Biochemist: The target is a ricin B lectin domain-containing protein from Didymosphaeriaceae, possibly just one domain of it. Its sequence is MSSKKLGKRGVTDYFDSHSYYRFHHEARPDETLYITDSDGNVDMGQFNTSSSENWQLYYQQGRWFIRPYATSVDLSWTEYQLGLAKDDKGNVGALPKLAKRSGELGQQWTFAQVDDGNGGFGFKISNALLGNTSFLALTGDGGQPGMQSSSEGTVWDMQINRQAGNPGVDNSYEDVANFEVCFA

The starting design, a 68-residue minibinder, is EEIDFDEVDYADLYEQAKGMTPEEIERLFYRYVKENYPGFSLEQVVFEARKLHWEFKQFYKRQKKKEQ

Where is the site?

Structural biologist: It spans target strands carrying Tyr21, Phe121 and Asp157 to Arg162, and loops around Tyr14 and from Asp116 to Gly120. The binder presents its second and third helices. Every structure and outcome here is computed, not measured.

Biochemist: What does the first round show, with leucine in place of the binder's Phe47 and arginine in place of its Trp54?

Structural biologist: A large predicted loss, with no reliable placement. On helix three, Phe47 lies against target Asp16 and Ile160, while Trp54 covers target Gln159 and hydrogen-bonds to Asp157. Their broad rings may matter, but the mutations cannot be separated.

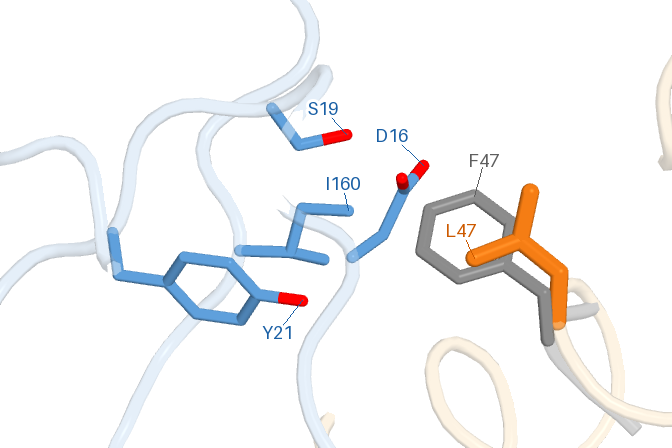
Leucine replacing Phe47, overlaid on the earlier pose near target Asp16 and Ile160, with the old side chain gray, the new orange and target residues blue. In every panel, a dashed line is a polar contact in that particular model; the text goes by what most predictions agree on, which may be fewer bonds.

Biochemist: Back on the starting design, what about phenylalanine in place of Tyr60 and leucine in place of Lys61?

Structural biologist: The modelled interaction gets much weaker, and the pose is uncertain. Both originals touch target Asn118, and Tyr60 also meets Gly119. That polar loop may prefer a hydroxyl or amine nearby.

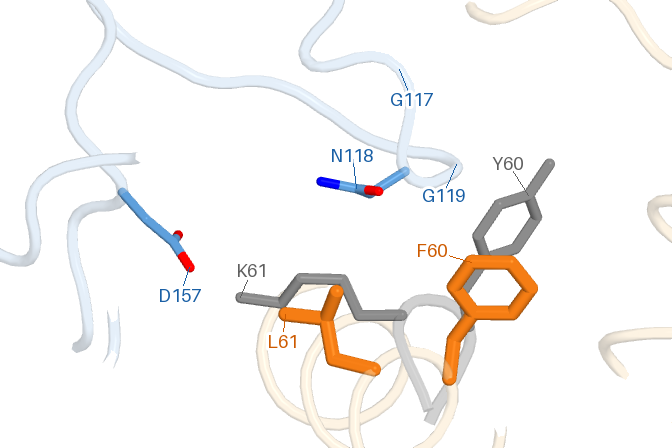
Phe60 and Leu61 overlaid on the earlier pose beside target Asn118 and Gly119.

Biochemist: Arginine in place of both Glu26 and Lys64?

Structural biologist: Predicted affinity decreases sharply, without a dependable pose. Glu26, on helix two, rests against target Phe121. Lys64, on helix three, hydrogen-bonds to target Asn118 and the Gly117 backbone, an arrangement arginine may not reproduce.

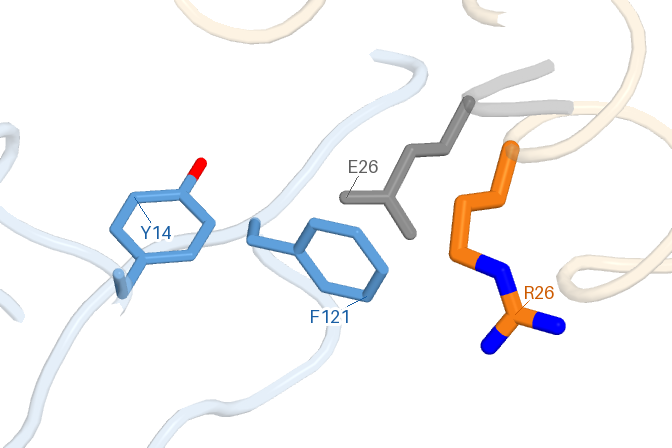
Arginine replacing Glu26, overlaid on the earlier pose near target Tyr14 and Phe121.

Biochemist: Glutamine in place of both Ile25 and Glu26?

Structural biologist: A large predicted loss, with the placement unresolved. Ile25 leans on target Gly119. Glycine lets a nonpolar side chain approach the backbone closely, and a polar amide may fit less well.

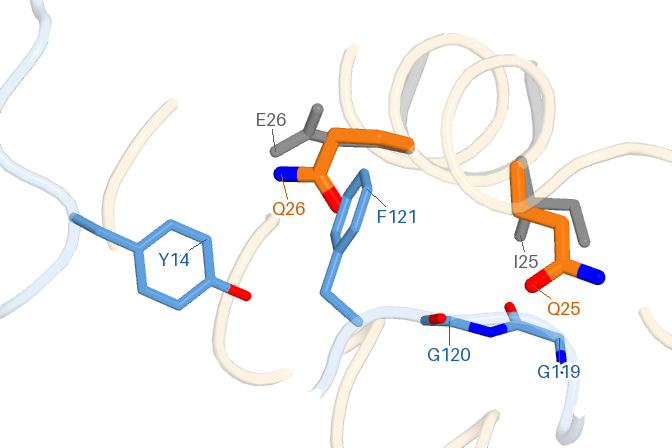
Gln25 and Gln26 overlaid on the earlier pose near target Gly119 and Phe121.

Biochemist: Tyrosine in place of both Trp54 and Lys57?

Structural biologist: The modelled interaction gets far weaker, and no trustworthy complex emerges. Lys57 forms salt bridges with target Asp116 and Asp157 and hydrogen-bonds to the Phe121 backbone. Neutral tyrosine cannot form those bridges, though shrinking Trp54 may also contribute.

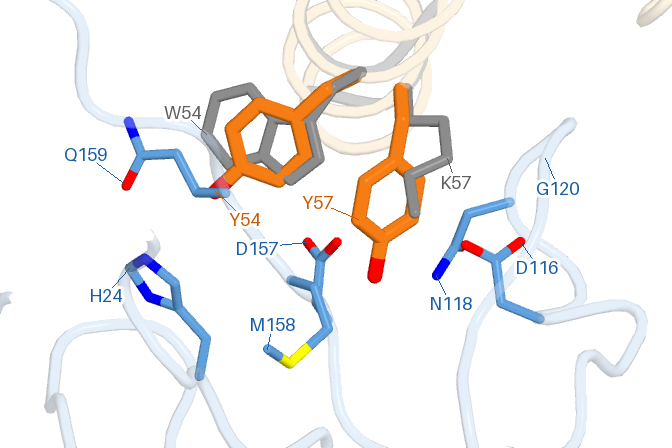
Tyr54 and Tyr57 overlaid on the earlier pose near target Asp116, Asp157 and Gln159.

Biochemist: Phenylalanine in place of Glu26, with alanine in place of Lys66?

Structural biologist: A predicted gain, and this pair becomes the running best. Neither new residue holds a steady target contact. Binder Lys51 stops crowding target Arg162, possibly easing repulsion between positive charges, but neither mutation can take the credit alone.

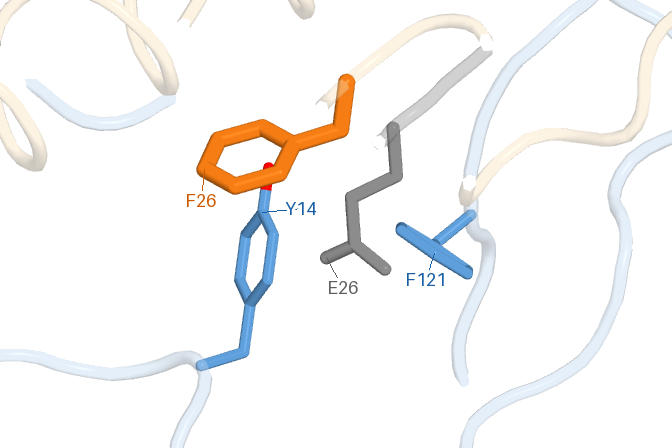
Phenylalanine replacing Glu26 near target Tyr14 and Phe121.

Biochemist: Building on that, valine in place of Pro22 and tryptophan in place of Arg50?

Structural biologist: Predicted affinity decreases greatly. Pro22, on helix two, nestles against target Asp115 and Gly119 to Phe121; valine loses the glycines. Arg50, on helix three, hydrogen-bonds to the target's Asp13 and Tyr14 backbones. Tryptophan keeps the Tyr14 bond and reaches Phe15, Tyr21 and Phe123, but the binder shifts and its His53 loses a bond to target Gly119. The new contacts apparently fail to compensate.

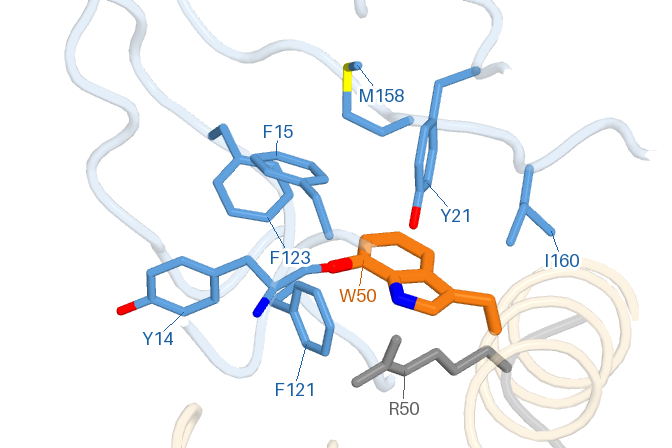
Tryptophan replacing Arg50 among target Tyr14, Phe15, Tyr21 and Phe123.

Biochemist: Lysine in place of Trp54, alone?

Structural biologist: A large predicted loss, leaving the pose in doubt. The indole spreads across target His24, Asp157 and Gln159. Lysine could pair with the aspartate, but probably cannot replace that flat surface.

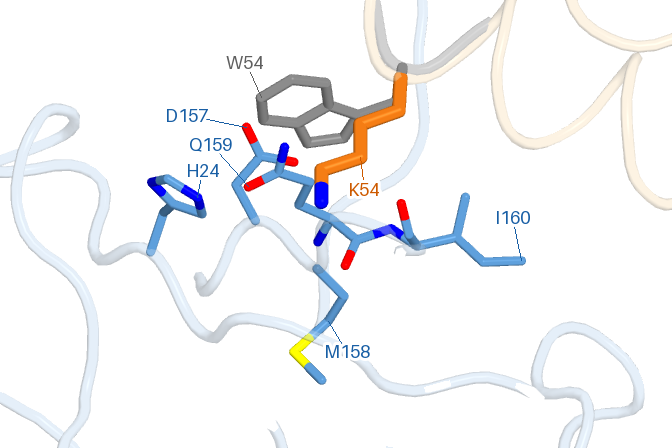
Lysine replacing Trp54, overlaid on the earlier pose near target His24, Asp157 and Gln159.

Biochemist: Leucine in place of Phe47, with arginine in place of Lys64?

Structural biologist: The modelled interaction gets much weaker, with no convincing placement. Phe47 now lies against target Ile160 and Arg162. Leucine may cover them less well, but the loop bonds of Lys64 are also at stake.

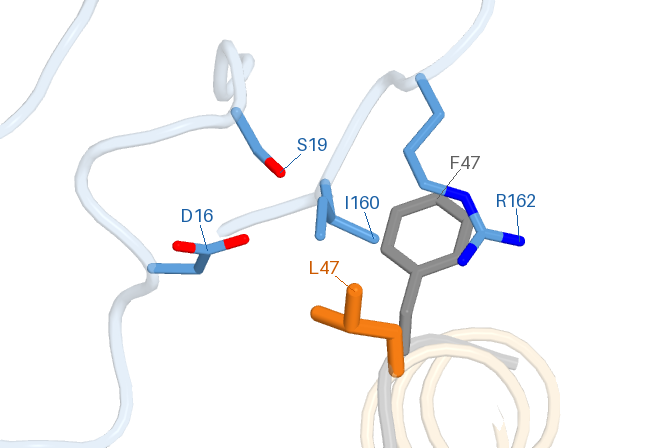
Leucine replacing Phe47 near target Ile160 and Arg162.

Biochemist: Valine in place of Ile25?

Structural biologist: Predicted affinity decreases. One carbon shorter, valine only grazes target Gly119, so isoleucine's reach appears useful.

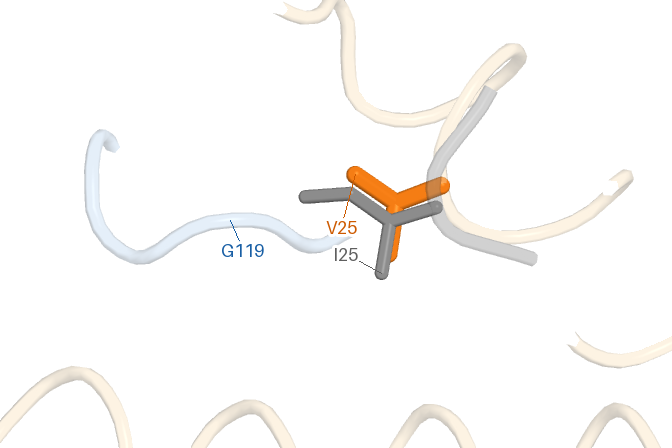
Valine replacing Ile25 beside target Gly119.

Biochemist: And arginine in place of Lys64 by itself?

Structural biologist: That gives a large predicted loss. The bond to the target's Gly117 backbone survives, but the one to Asn118 goes. The charge is unchanged, so the shape of the tip seems to matter.

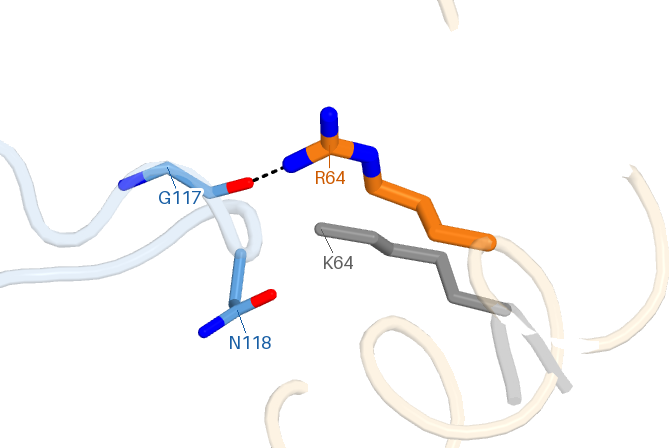
Arginine replacing Lys64 beside target Gly117 and Asn118.

Biochemist: Aspartate in place of Phe47, with glutamate in place of Arg50?

Structural biologist: The modelled interaction gets far weaker. Asp47 loses target Ile160 and sits near Asp16, where repulsion is likely. Glu50 gives up arginine's backbone bonds and scarcely reaches target Tyr14. Binder Trp54 and Gln58 also lose their bonds to target Asp157.

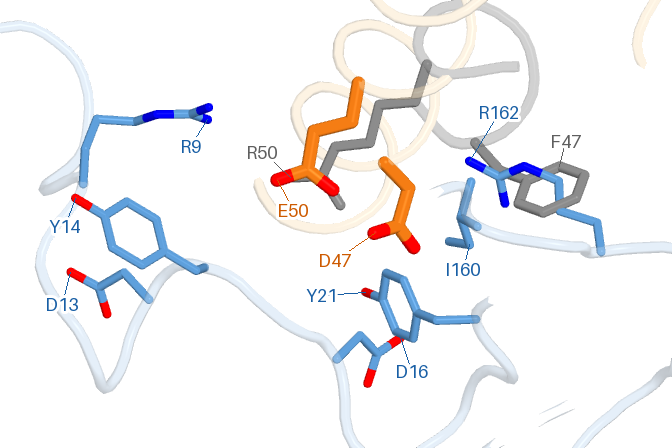
Asp47 and Glu50 near target Asp13, Tyr14, Asp16 and Ile160.

Biochemist: Glutamine in place of Arg50, with lysine in place of Gln58?

Structural biologist: Predicted affinity increases, and both join the running best. Gln50 keeps the bond to the target's Tyr14 backbone, adds one to Tyr21 and touches Ile160; a compact, neutral amide plausibly suits this aromatic recess. Further along the helix, Lys58 loses glutamine's bond to target Asp157. Trp54 also loses its Asp157 bond but gains target Met158. The credit belongs to the pair.

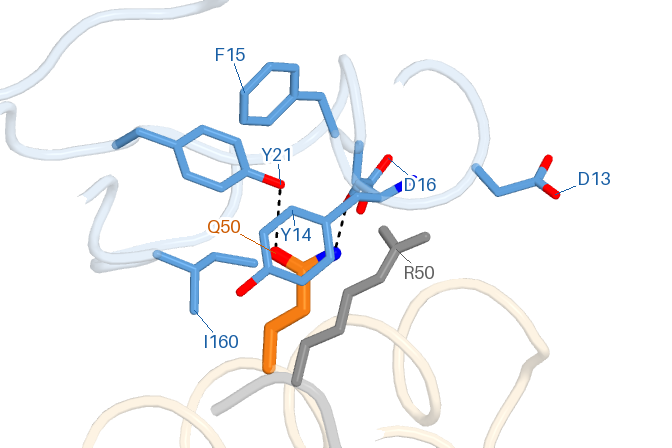
Glutamine replacing Arg50 near target Tyr14, Tyr21 and Ile160.

Biochemist: From there, phenylalanine in place of Arg27 and arginine in place of Gln50?

Structural biologist: A predicted loss. Position 27, on helix two, has no steady target contact either way. Arg50 touches target Tyr14 and Ile160 but lacks glutamine's hydrogen bonds, and Trp54 loses target Met158. That supports glutamine, without excluding a cost from Phe27.

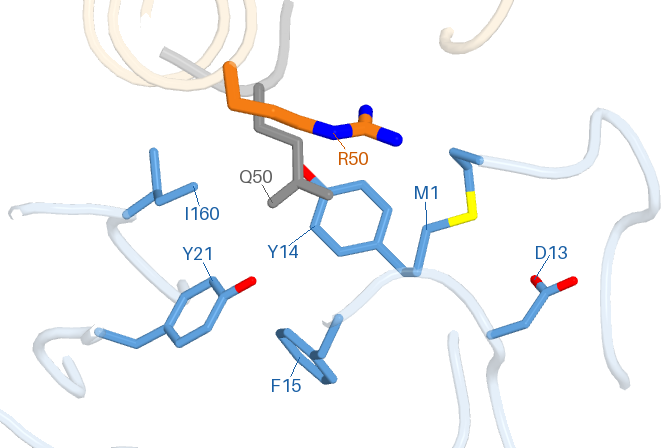
Arginine replacing Gln50 near target Tyr14, Tyr21 and Ile160.

Biochemist: Lysine in place of Pro22, with arginine in place of Lys57?

Structural biologist: Predicted affinity decreases steeply, and the placement is unreliable. Lysine may be too long for proline's seat against the target's glycine-rich loop, or arginine too broad between target Asp116 and Asp157.

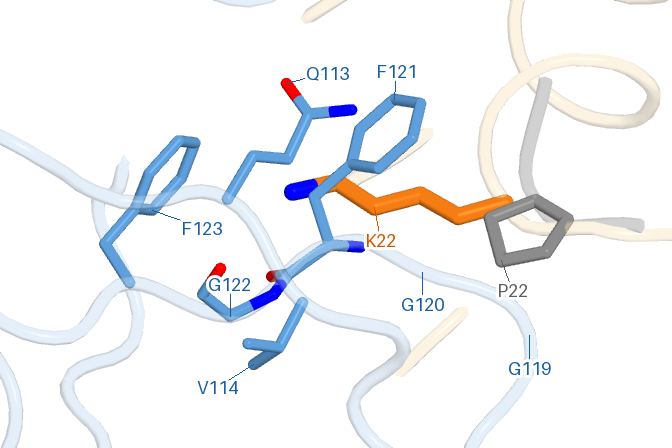
Lysine replacing Pro22, overlaid on the earlier pose near target Gly119, Gly120 and Phe121.

Biochemist: Methionine in place of Lys61, with glutamate in place of Lys64?

Structural biologist: The modelled interaction gets much weaker, without a settled pose. Lys61 touches target Asn118, and Lys64 donates a hydrogen bond to the Gly117 backbone. Glutamate cannot do that, and the pair removes positive charge beside an acidic loop.

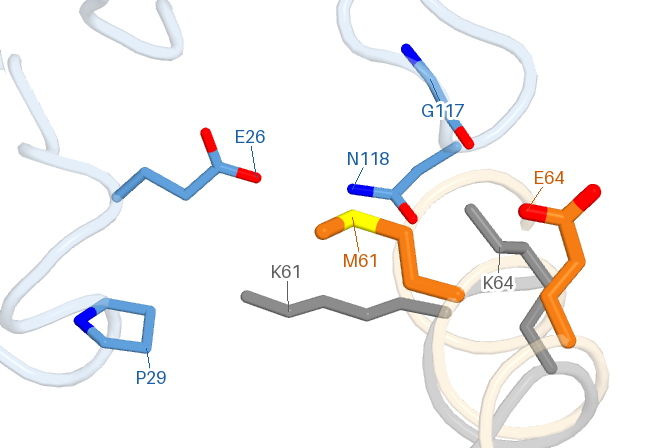
Met61 and Glu64 overlaid on the earlier pose near target Gly117 and Asn118.

Biochemist: Tyrosine in place of Glu23?

Structural biologist: A large predicted loss, with no clear binding position. Glu23, on helix two, touches target Phe121. A ring might crowd that spot, but the contacts leave the cause open.

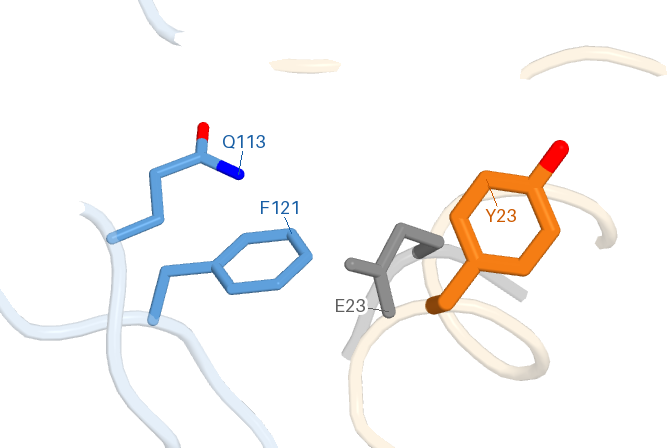
Tyrosine replacing Glu23 near target Gln113 and Phe121.

Biochemist: Leucine in place of Phe29?

Structural biologist: The modelled interaction gets stronger, so Leu29 enters the running best. Neither side chain makes a steady target contact from this helix-two position, so the contacts offer no explanation; an effect within the binder is possible.

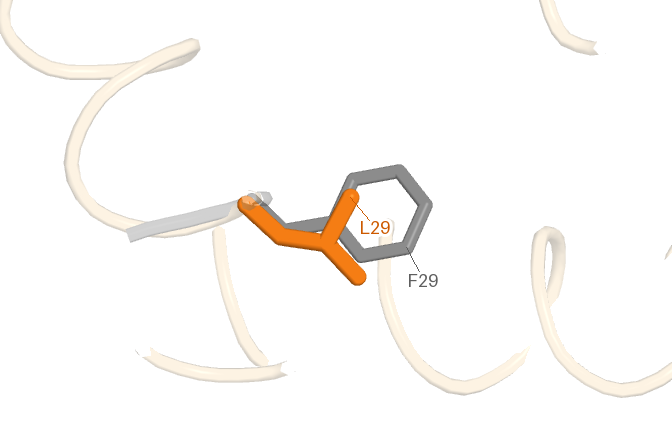
Leucine replacing Phe29, with no target residue close enough to draw.

Biochemist: Which design is best overall?

Structural biologist: That one, combining Phe26, Leu29, Gln50, Lys58 and Ala66. Its predicted affinity is far above the starting design's, and its modelled interface is confident, with Phe26 now against target Tyr14. Its sequence is EEIDFDEVDYADLYEQAKGMTPEEIFRLLYRYVKENYPGFSLEQVVFEAQKLHWEFKKFYKRQKKAEQ

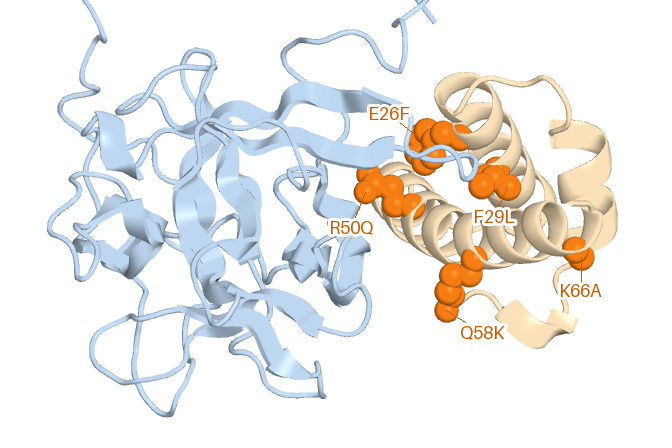
The final complex, with the target pale blue, the binder pale orange and side chains differing from the start as orange spheres.

Biochemist: What does this target want from a binder?

Structural biologist: The predictions favor a third helix offering aromatic surface and well-placed polar groups: Phe47 over target Ile160 to Arg162, Trp54 across target His24 and Asp157 to Gln159, neutral Gln50 bonding to target Tyr14 and Tyr21, and Lys57 bridging target Asp116 and Asp157. They favor lining the target's glycine-rich loop with compact Pro22, nonpolar Ile25, and His53, Tyr60, Lys61 and Lys64.

Single mutations argue for keeping Glu23, Ile25, Trp54 and Lys64, and for leucine at 29; the other preferences rest on paired mutations or contacts alone. The predictions disfavor acidic side chains near the target's aspartates, bulky rings at binder positions 23 and 50, and even conservative swaps such as valine at 25 or arginine at 64.